Student: The target is a zinc ribbon domain-containing protein from Persephonella, and the binder is an antibody Fv.

The target sequence, possibly a single domain: MFIIRCSNCGFEITDEKQVRLYGGVDLAVKVVSIPGSPVEKRRQISNLFNQHKVPCPKCKKTDIWTWL

The starting design: VH: QVQLVQSGAEVKKPGASVKVSCKASGYTFTSSLINWVRQAPGQGLEWMGDIDPNSGNTQYDKKFQGRVTMTRDTSISTAYMELSRLRSDDTAVYYCARENPNYYEEDNENVWGQGTTVTVSS VL: DIQMTQSPSFLSASVGDRVTITCRASQGIIIWLAWYQQKPEKAPKRLIYAAEYLDSGVPSRFSGSGSGTEFTLTISSLQPEDFATYYCQQSRSYPETFGQGTKLEIK

Predicted complex (target, then binder):
């Protein structure tokens, strides 16, 4: 089960450790402060990744993260 | 074991083209990007572009746009880089390199080919 | 394009020394930085990915740190086999770009 996905190339973030890895520590701290499991807060994680212009690791596009 | 094996050295005249091959083994060829990087004698590393072997999609540095074509043949797990209208300053070692953008996969090893020397001289 | 500037360009040190090489990006790259080691006549070898993670088989004396625009590679106790040129590379944005390199010479 994925947490968020690149809408351009389909690259999936499936693990909370990947959130820290690709988003960095500052974004990871914000994610942890939101109550719930990573799956329960997929929309908020997606919005944070887009707000912080985190690129897709595969295609490098930004503003493409989705939770759907 | 992951391995990239490149075609042999080439000597070309200005104006010619060169096509370097990069045969992958030991991993699922379509699961990782192939980067092409060159290094002129005594110089640093220069990224040329990459290809996603699954889709065939490419990205090129604008310095090479119009002269470089990166392709692949998934049936033989081989990537290709072709550089046309060669000049003497294209003399370099050309490398292919595997990059798995999913760092959490067990098989995310960064592996480089042995390099292909291309010499462009009159 | 994002330019990567390494400092120093040349470094001379003794076996056992702690060595630090820095890399500065012209724009923020979050953590999308790798460190490579290249010995003469050899292909580069990636040491560090995502600023701080050691590649498999890389000795623990190597470490990376940084985020944003400033990054460091540290060798905690220099060994004779660490004579090489070191490159940083950003992969945040196309085109990916390398630093100009730092040549590490052993005294």
């Amino acid at each position: 089960m994925f947490i968020i996905r690149c809408s351009n190339c389909g690259f999936e973030i499936t693990d909370e450790k990947q959130v820290r890895l690709y988003g960095g520590v500052d974004l990871a701290v914000k994610v942890v402060s939101i109550p719930g499991s990573p799956v329960e807060k997929r929309r908020q994680i997606s919005n944070l990744f887009n707000q912080h212009k985190v690129p897709c690791p595969k295609c490098k596009k930004t503003d493409i993260w989705t939770w759907l | 074991q992951v391995q990239l094996v490149q075609s042999g050295a080439e000597v070309k005249k200005p104006g010619a083209s060169v096509k370097v091959s990069c045969k992958a083994s030991g991993y699922t060829f379509t699961s990782s990007l192939i980067n092409w990087v060159r290094q002129a004698p005594g110089q640093g590393l220069e990224w040329m572009g990459d290809i996603d072997p699954n889709s065939g999609n490419t990205q090129y540095d604008k310095k090479f746009q119009g002269r470089v074509t990166m392709t692949r043949d998934t049936s033989i797990s081989t990537a290709y880089m072709e550089l046309s209208r060669l000049r003497s300053d294209d003399t370099a070692v050309y490398y292919c390199a595997r990059e798995n953008p999913n760092y959490y996969e067990e098989d995310n090893e960064n592996v480089w080919g042995q390099g292909t020397t291309v010499t462009v001289s009159s | 394009d994002i330019q990567m500037t390494q400092s120093p360009s040349f470094l001379s040190a003794s076996v056992g020394d702690r060595v630090t090489i820095t890399c500065r990006a012209s724009q923020g790259i979050i953590i999308w930085l790798a460190w490579y080691q290249q010995k003469p006549e050899k292909a580069p070898k990636r040491l560090i990915y995502a600023a701080e993670y050691l590649d498999s088989g890389v000795p623990s004396r190597f470490s990376g740190s940084g985020s944003g625009t400033e990054f460091t590679l540290t060798i905690s106790s220099l060994q004779p086999e660490d004579f090489a040129t070191y490159y940083c590379q950003q992969s945040r944005s196309y085109p990916e770009t390398f630093g100009q390199g730092t040549k590490l010479e052993i005294k």

Where do they meet?

Tutor: At a target helix carrying Q18, R20, L21 and Y22, a loop stretch from K53 to K61, and the strand residue F11. Every structure and outcome here is computed, and none is measured. Antibody numbering is sequential along each chain, and the reference is the best design so far.

Student: Do light-chain A50→D and Y53→K hurt or help binding?

Tutor: They are predicted to hurt badly. Both original residues rest against target L21, and the variant has no reliable docked arrangement. Charged side chains probably suit that leucine poorly, though the two effects cannot be separated.

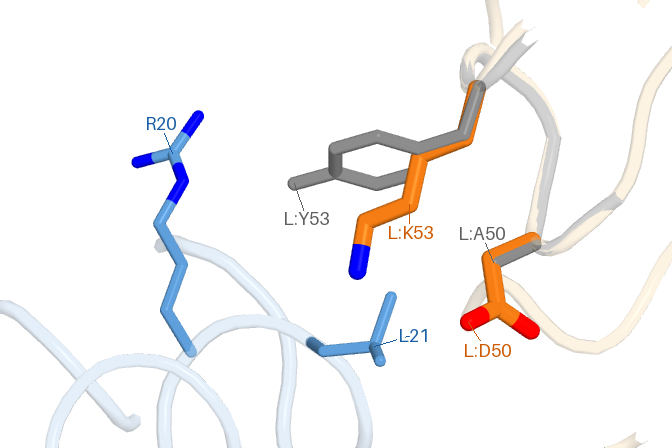
Light-chain A50→D and Y53→K, overlaid on the earlier pose near target R20 and L21, with old side chains gray, new ones orange and target residues blue. Here and below, any dashes link polar atoms that lie close in one sampled model; some don't hold up in repeat predictions, and the text doesn't count them.

Student: My colleague expects poorer binding from heavy-chain Y104→D with light-chain R92→F. Is that so?

Tutor: No, predicted binding is stronger, and this becomes the reference. Heavy-chain D104 gives up the tyrosine's packing and sits near the like-charged target D15. Light-chain F92 keeps contact with target P55 but loses a hydrogen bond to the K53 backbone. Neither change in contacts explains the gain. It may come from new ones elsewhere: light-chain I31 meets target Y22, while light-chain W32 and Y53 hydrogen-bond to the target's Y22 backbone and R20, respectively.

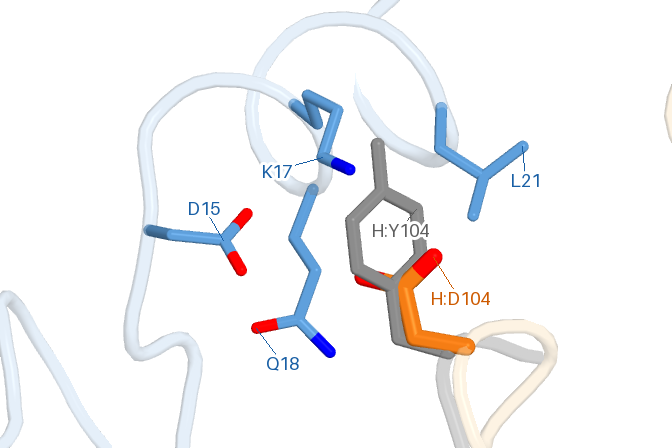
Heavy-chain Y104→D beside target D15, K17, Q18 and L21.

Student: How do light-chain W32→I, S91→Q and F92→V alter the interaction?

Tutor: The modelled interaction is greatly diminished, with no dependable placement. In the reference, the tryptophan covers target Y22, P55 and P57, the phenylalanine touches P55, and the serine's backbone bonds to K60. Aromatic rings pack well against prolines, so losing both is a plausible cause.

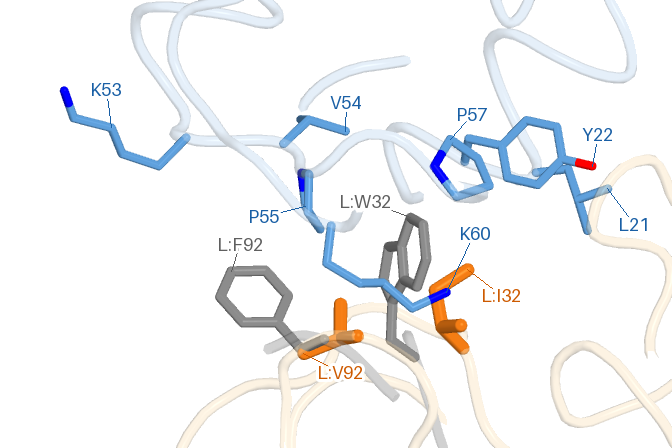
Light-chain W32→I and F92→V around target Y22, P55 and P57.

Student: Do heavy-chain Y103→V and D104→Y help or hurt?

Tutor: They hurt predicted binding. The valine retains the packing against target L21 and Y22 and the backbone hydrogen bond to Y22. The restored tyrosine bonds to target D15 and touches K17 and Q18, while light-chain I31 shifts from target Y22 to L21. These contacts do not clearly explain the decline.

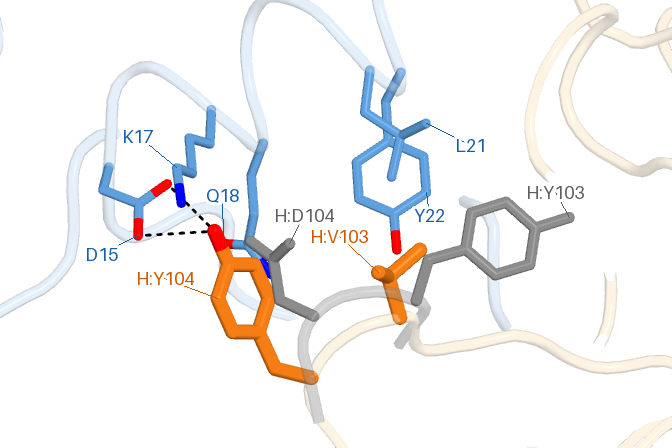
Heavy-chain Y103→V and D104→Y with target D15, K17, Q18, L21 and Y22.

Student: Should heavy-chain Y103→H with light-chain Y53→F weaken binding, as my colleague suspects?

Tutor: Yes, predicted binding is far weaker. The histidine still touches target Y22 but loses its backbone hydrogen bond there and its contact with L21. The phenylalanine stays against target L21 but lacks the hydroxyl to bond with R20. Heavy-chain N102 also loses its bond to target Q18, so the hold on the helix probably loosens at several points.

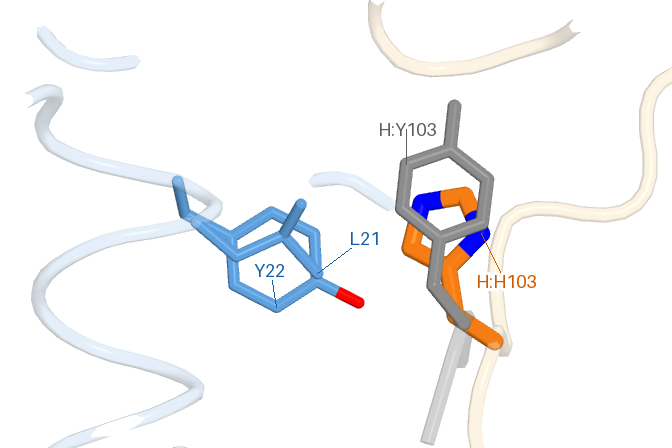
Heavy-chain Y103→H next to target L21 and Y22.

Student: What does heavy-chain N102→D do to the interaction?

Tutor: The computed interaction is diminished. Packing against target F11 survives, but the hydrogen bond to Q18 goes, as does the salt bridge from heavy-chain D52 to target K58. Aspartate has asparagine's shape, so the added charge or missing amide donor is the likely cause.

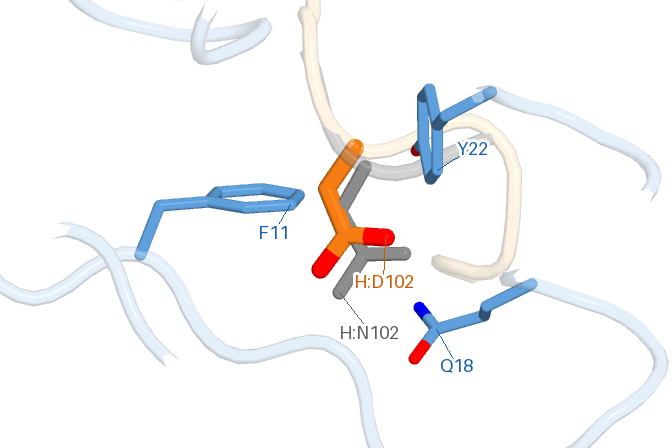
Heavy-chain N102→D among target F11, Q18 and Y22.

Student: Do heavy-chain D52→Q and light-chain E96→Q hurt or help?

Tutor: Neither: predicted binding is comparable, and the reference stays. Their salt bridges, to target K58 and K60 respectively, give way to glancing contacts, and light-chain S91 loses its bond to target K60. Heavy-chain E99 now pairs with that lysine, which may compensate.

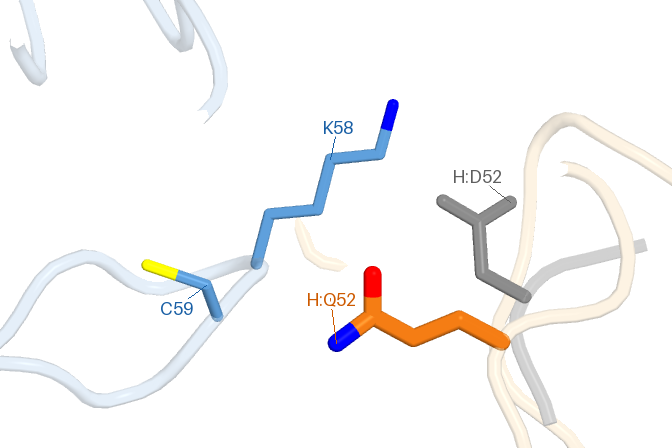
Heavy-chain D52→Q near target K58 and C59.

Student: My colleague expects heavy-chain N102→M with light-chain W32→V to bind more poorly. Do you agree?

Tutor: Yes, much more poorly in the prediction, which finds no convincing bound arrangement. Methionine lacks the amide that bonds to target Q18, and valine is probably too small to span target Y22, P55 and P57. Either could contribute.

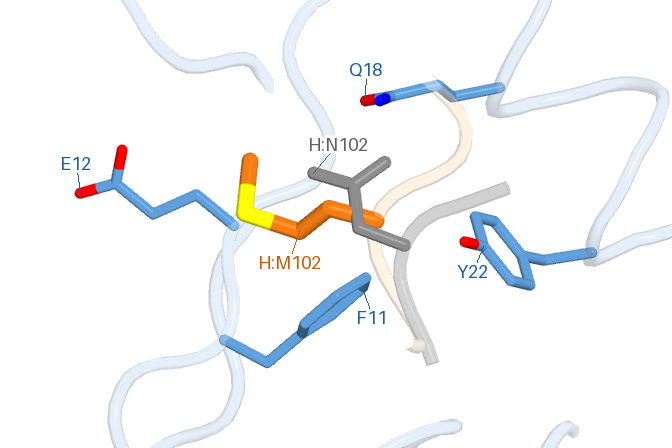
Heavy-chain N102→M with target F11, E12, Q18 and Y22.

Student: How do light-chain I30→T and Y53→I affect the interaction?

Tutor: It is predicted to weaken. The threonine loses steady contact with target V54, while the new isoleucine only grazes L21 and cannot hydrogen-bond to R20. Light-chain E52 also loses its salt bridge to target R20, and target Y22 loses its packing with light-chain I31 and its bond from light-chain W32. The disturbance appears to spread to neighbours.

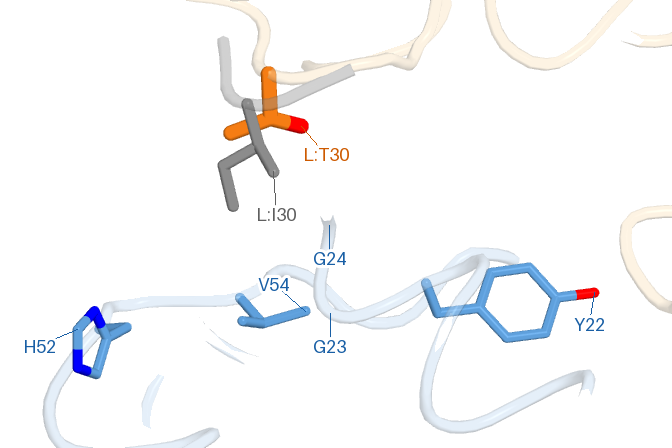
Light-chain I30→T near target Y22, H52 and V54.

Student: Do heavy-chain Y103→F and light-chain W32→D hurt or help?

Tutor: They hurt predicted binding severely, and no trustworthy complex emerges. The tyrosine lies against target L21 and Y22, and phenylalanine lacks only its hydroxyl. Aspartate is the likelier culprit, since it puts a small, charged group where a broad ring covers target Y22 and two prolines, but the pair cannot settle that.

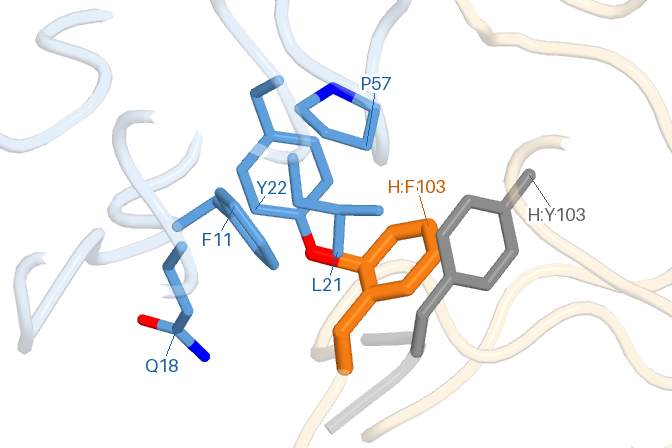
Heavy-chain Y103→F among target F11, Q18, L21, Y22 and P57.

Student: Is my colleague right to expect poorer binding from heavy-chain P101→F with light-chain Y94→L?

Tutor: No, predicted binding is stronger, and both enter the reference. The phenylalanine keeps the backbone bond to target Y22 and the packing against P57 and K58, and also reaches F11. The leucine lies against target K60, as the tyrosine does. Heavy-chain E99 gains a salt bridge to that lysine, while heavy-chain N102 and light-chain S91 lose hydrogen bonds. The gains may outweigh those losses, but neither replacement is tested alone.

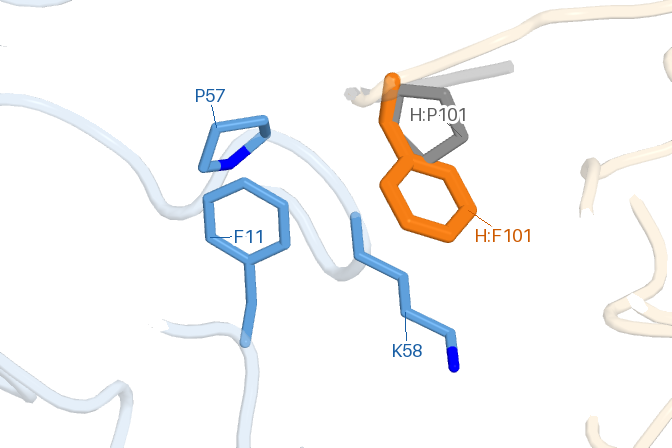
Heavy-chain P101→F beside target F11, P57 and K58.

Student: How does light-chain I31→N alter the interaction?

Tutor: The modelled interaction is enhanced, and this variant becomes the reference. Isoleucine rests against target Y22 and G24. Asparagine keeps the G24 contact and trades the other for a hydrogen bond to the backbone of target L21. As the only replacement, it earns the credit, probably because its amide suits the exposed backbone near the helix's end.

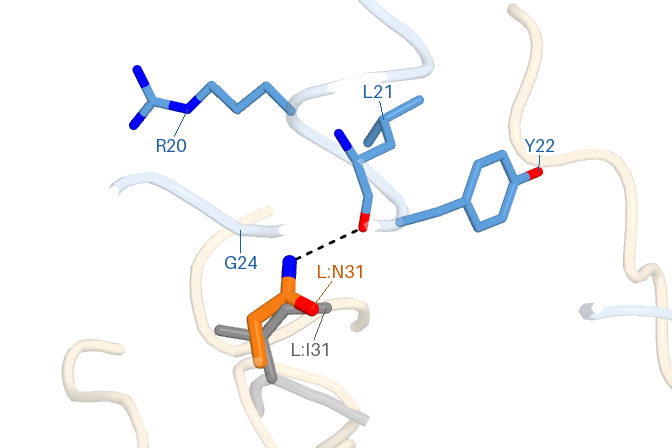
Light-chain I31→N near target R20, L21, Y22 and G24.

Student: Does heavy-chain L33→N, together with light-chain A51→M and E96→W, hurt or help?

Tutor: It helps predicted binding, and all three carry forward. The leucine only brushes target K58, whereas asparagine hydrogen-bonds to its backbone. Light-chain position 51 makes no consistent target contact either way. The tryptophan replaces a salt bridge to target K60 with packing, and heavy-chain D50 now pairs with that lysine. Heavy-chain Q59 also bonds to the target's C59 backbone, and heavy-chain D104 meets target L21. Lysine has a greasy stem and a charged tip, so a ring plus nearby acids plausibly suits it, though the credit cannot be divided.

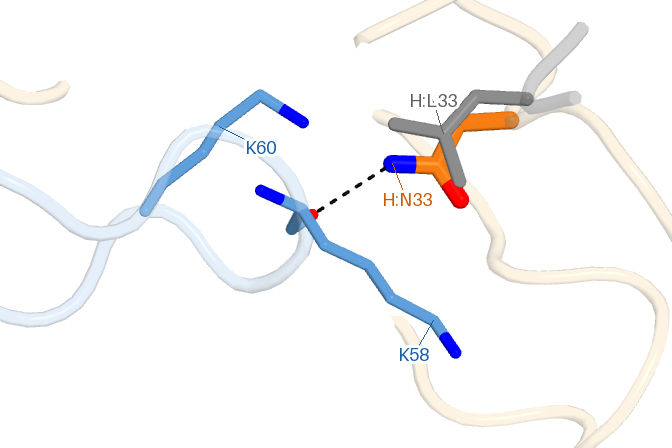
Heavy-chain L33→N with target K58 and K60.

Student: My colleague predicts that light-chain W32→V with F92→W binds more poorly than the reference. What is your opinion?

Tutor: The prediction agrees: binding is far weaker, and the placement is uncertain. In the reference, light-chain W32 spans target Y22, V54, P55 and P57 and bonds to the Y22 backbone, while light-chain F92 touches target K53 and P55. A larger ring at 92 apparently cannot make up for the loss at 32, and may itself fit badly.

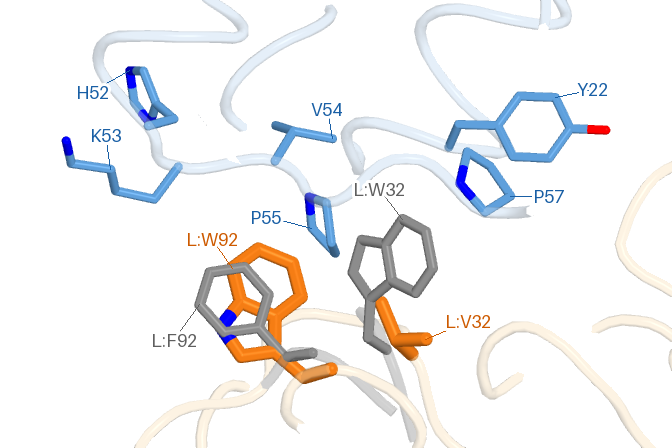
Light-chain W32→V and F92→W around target Y22, K53, V54, P55 and P57.

Student: What do heavy-chain F101→E and light-chain W32→L do to the interaction?

Tutor: The computed interaction is greatly diminished. Glutamate keeps the backbone bond to target Y22 and the packing against P57 and K58, but loses F11. Both it and heavy-chain D52 gain salt bridges to target K58. Of the tryptophan's contacts, leucine keeps only target P55. The new charge pairs seem unable to repay the loss of two rings.

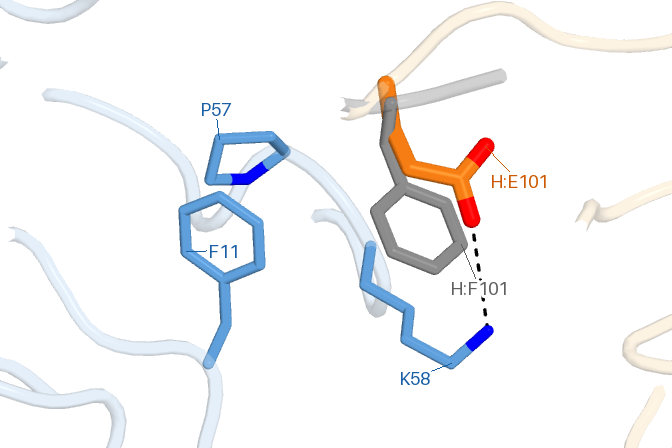
Heavy-chain F101→E beside target F11, P57 and K58.

Student: Which design is best overall?

Tutor: The one with heavy-chain L33→N, P101→F and Y104→D, and light-chain I31→N, A51→M, R92→F, Y94→L and E96→W. It is predicted to bind far better than the start, with a confidently modelled interface.

Its sequence: VH: QVQLVQSGAEVKKPGASVKVSCKASGYTFTSSNINWVRQAPGQGLEWMGDIDPNSGNTQYDKKFQGRVTMTRDTSISTAYMELSRLRSDDTAVYYCARENFNYDEEDNENVWGQGTTVTVSS VL: DIQMTQSPSFLSASVGDRVTITCRASQGIINWLAWYQQKPEKAPKRLIYAMEYLDSGVPSRFSGSGSGTEFTLTISSLQPEDFATYYCQQSFSLPWTFGQGTKLEIK

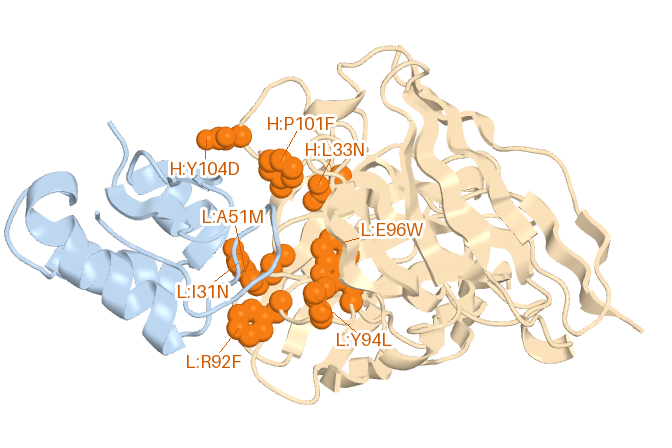
The whole final complex, with the target pale blue, the binder pale orange and side chains that differ from the start as orange spheres.

Student: So what does this target want from a binder?

Tutor: The predictions favor aromatic rings over target F11, Y22, P55 and P57, supplied by heavy-chain F101 and Y103 and light-chain W32 and F92. Along the helix they favor hydrogen-bonding side chains: light-chain N31 for the backbone of target L21, and light-chain Y53 for target R20, which also pairs with light-chain E52. In the loop, the best model surrounds target K60 with nonpolar packing from light-chain L94 and W96 and negative charge from heavy-chain D50 and E99, while the heavy-chain amides N33 and Q59 bond to the nearby backbone.

They argue against replacing light-chain W32 above all, and also light-chain Y53 or heavy-chain Y103. Every such variant fares worse, although each carries other replacements too. They also disfavor aspartate at heavy-chain 102, charging both light-chain 50 and 53 beside target L21, and giving up aromatic packing in exchange for salt bridges.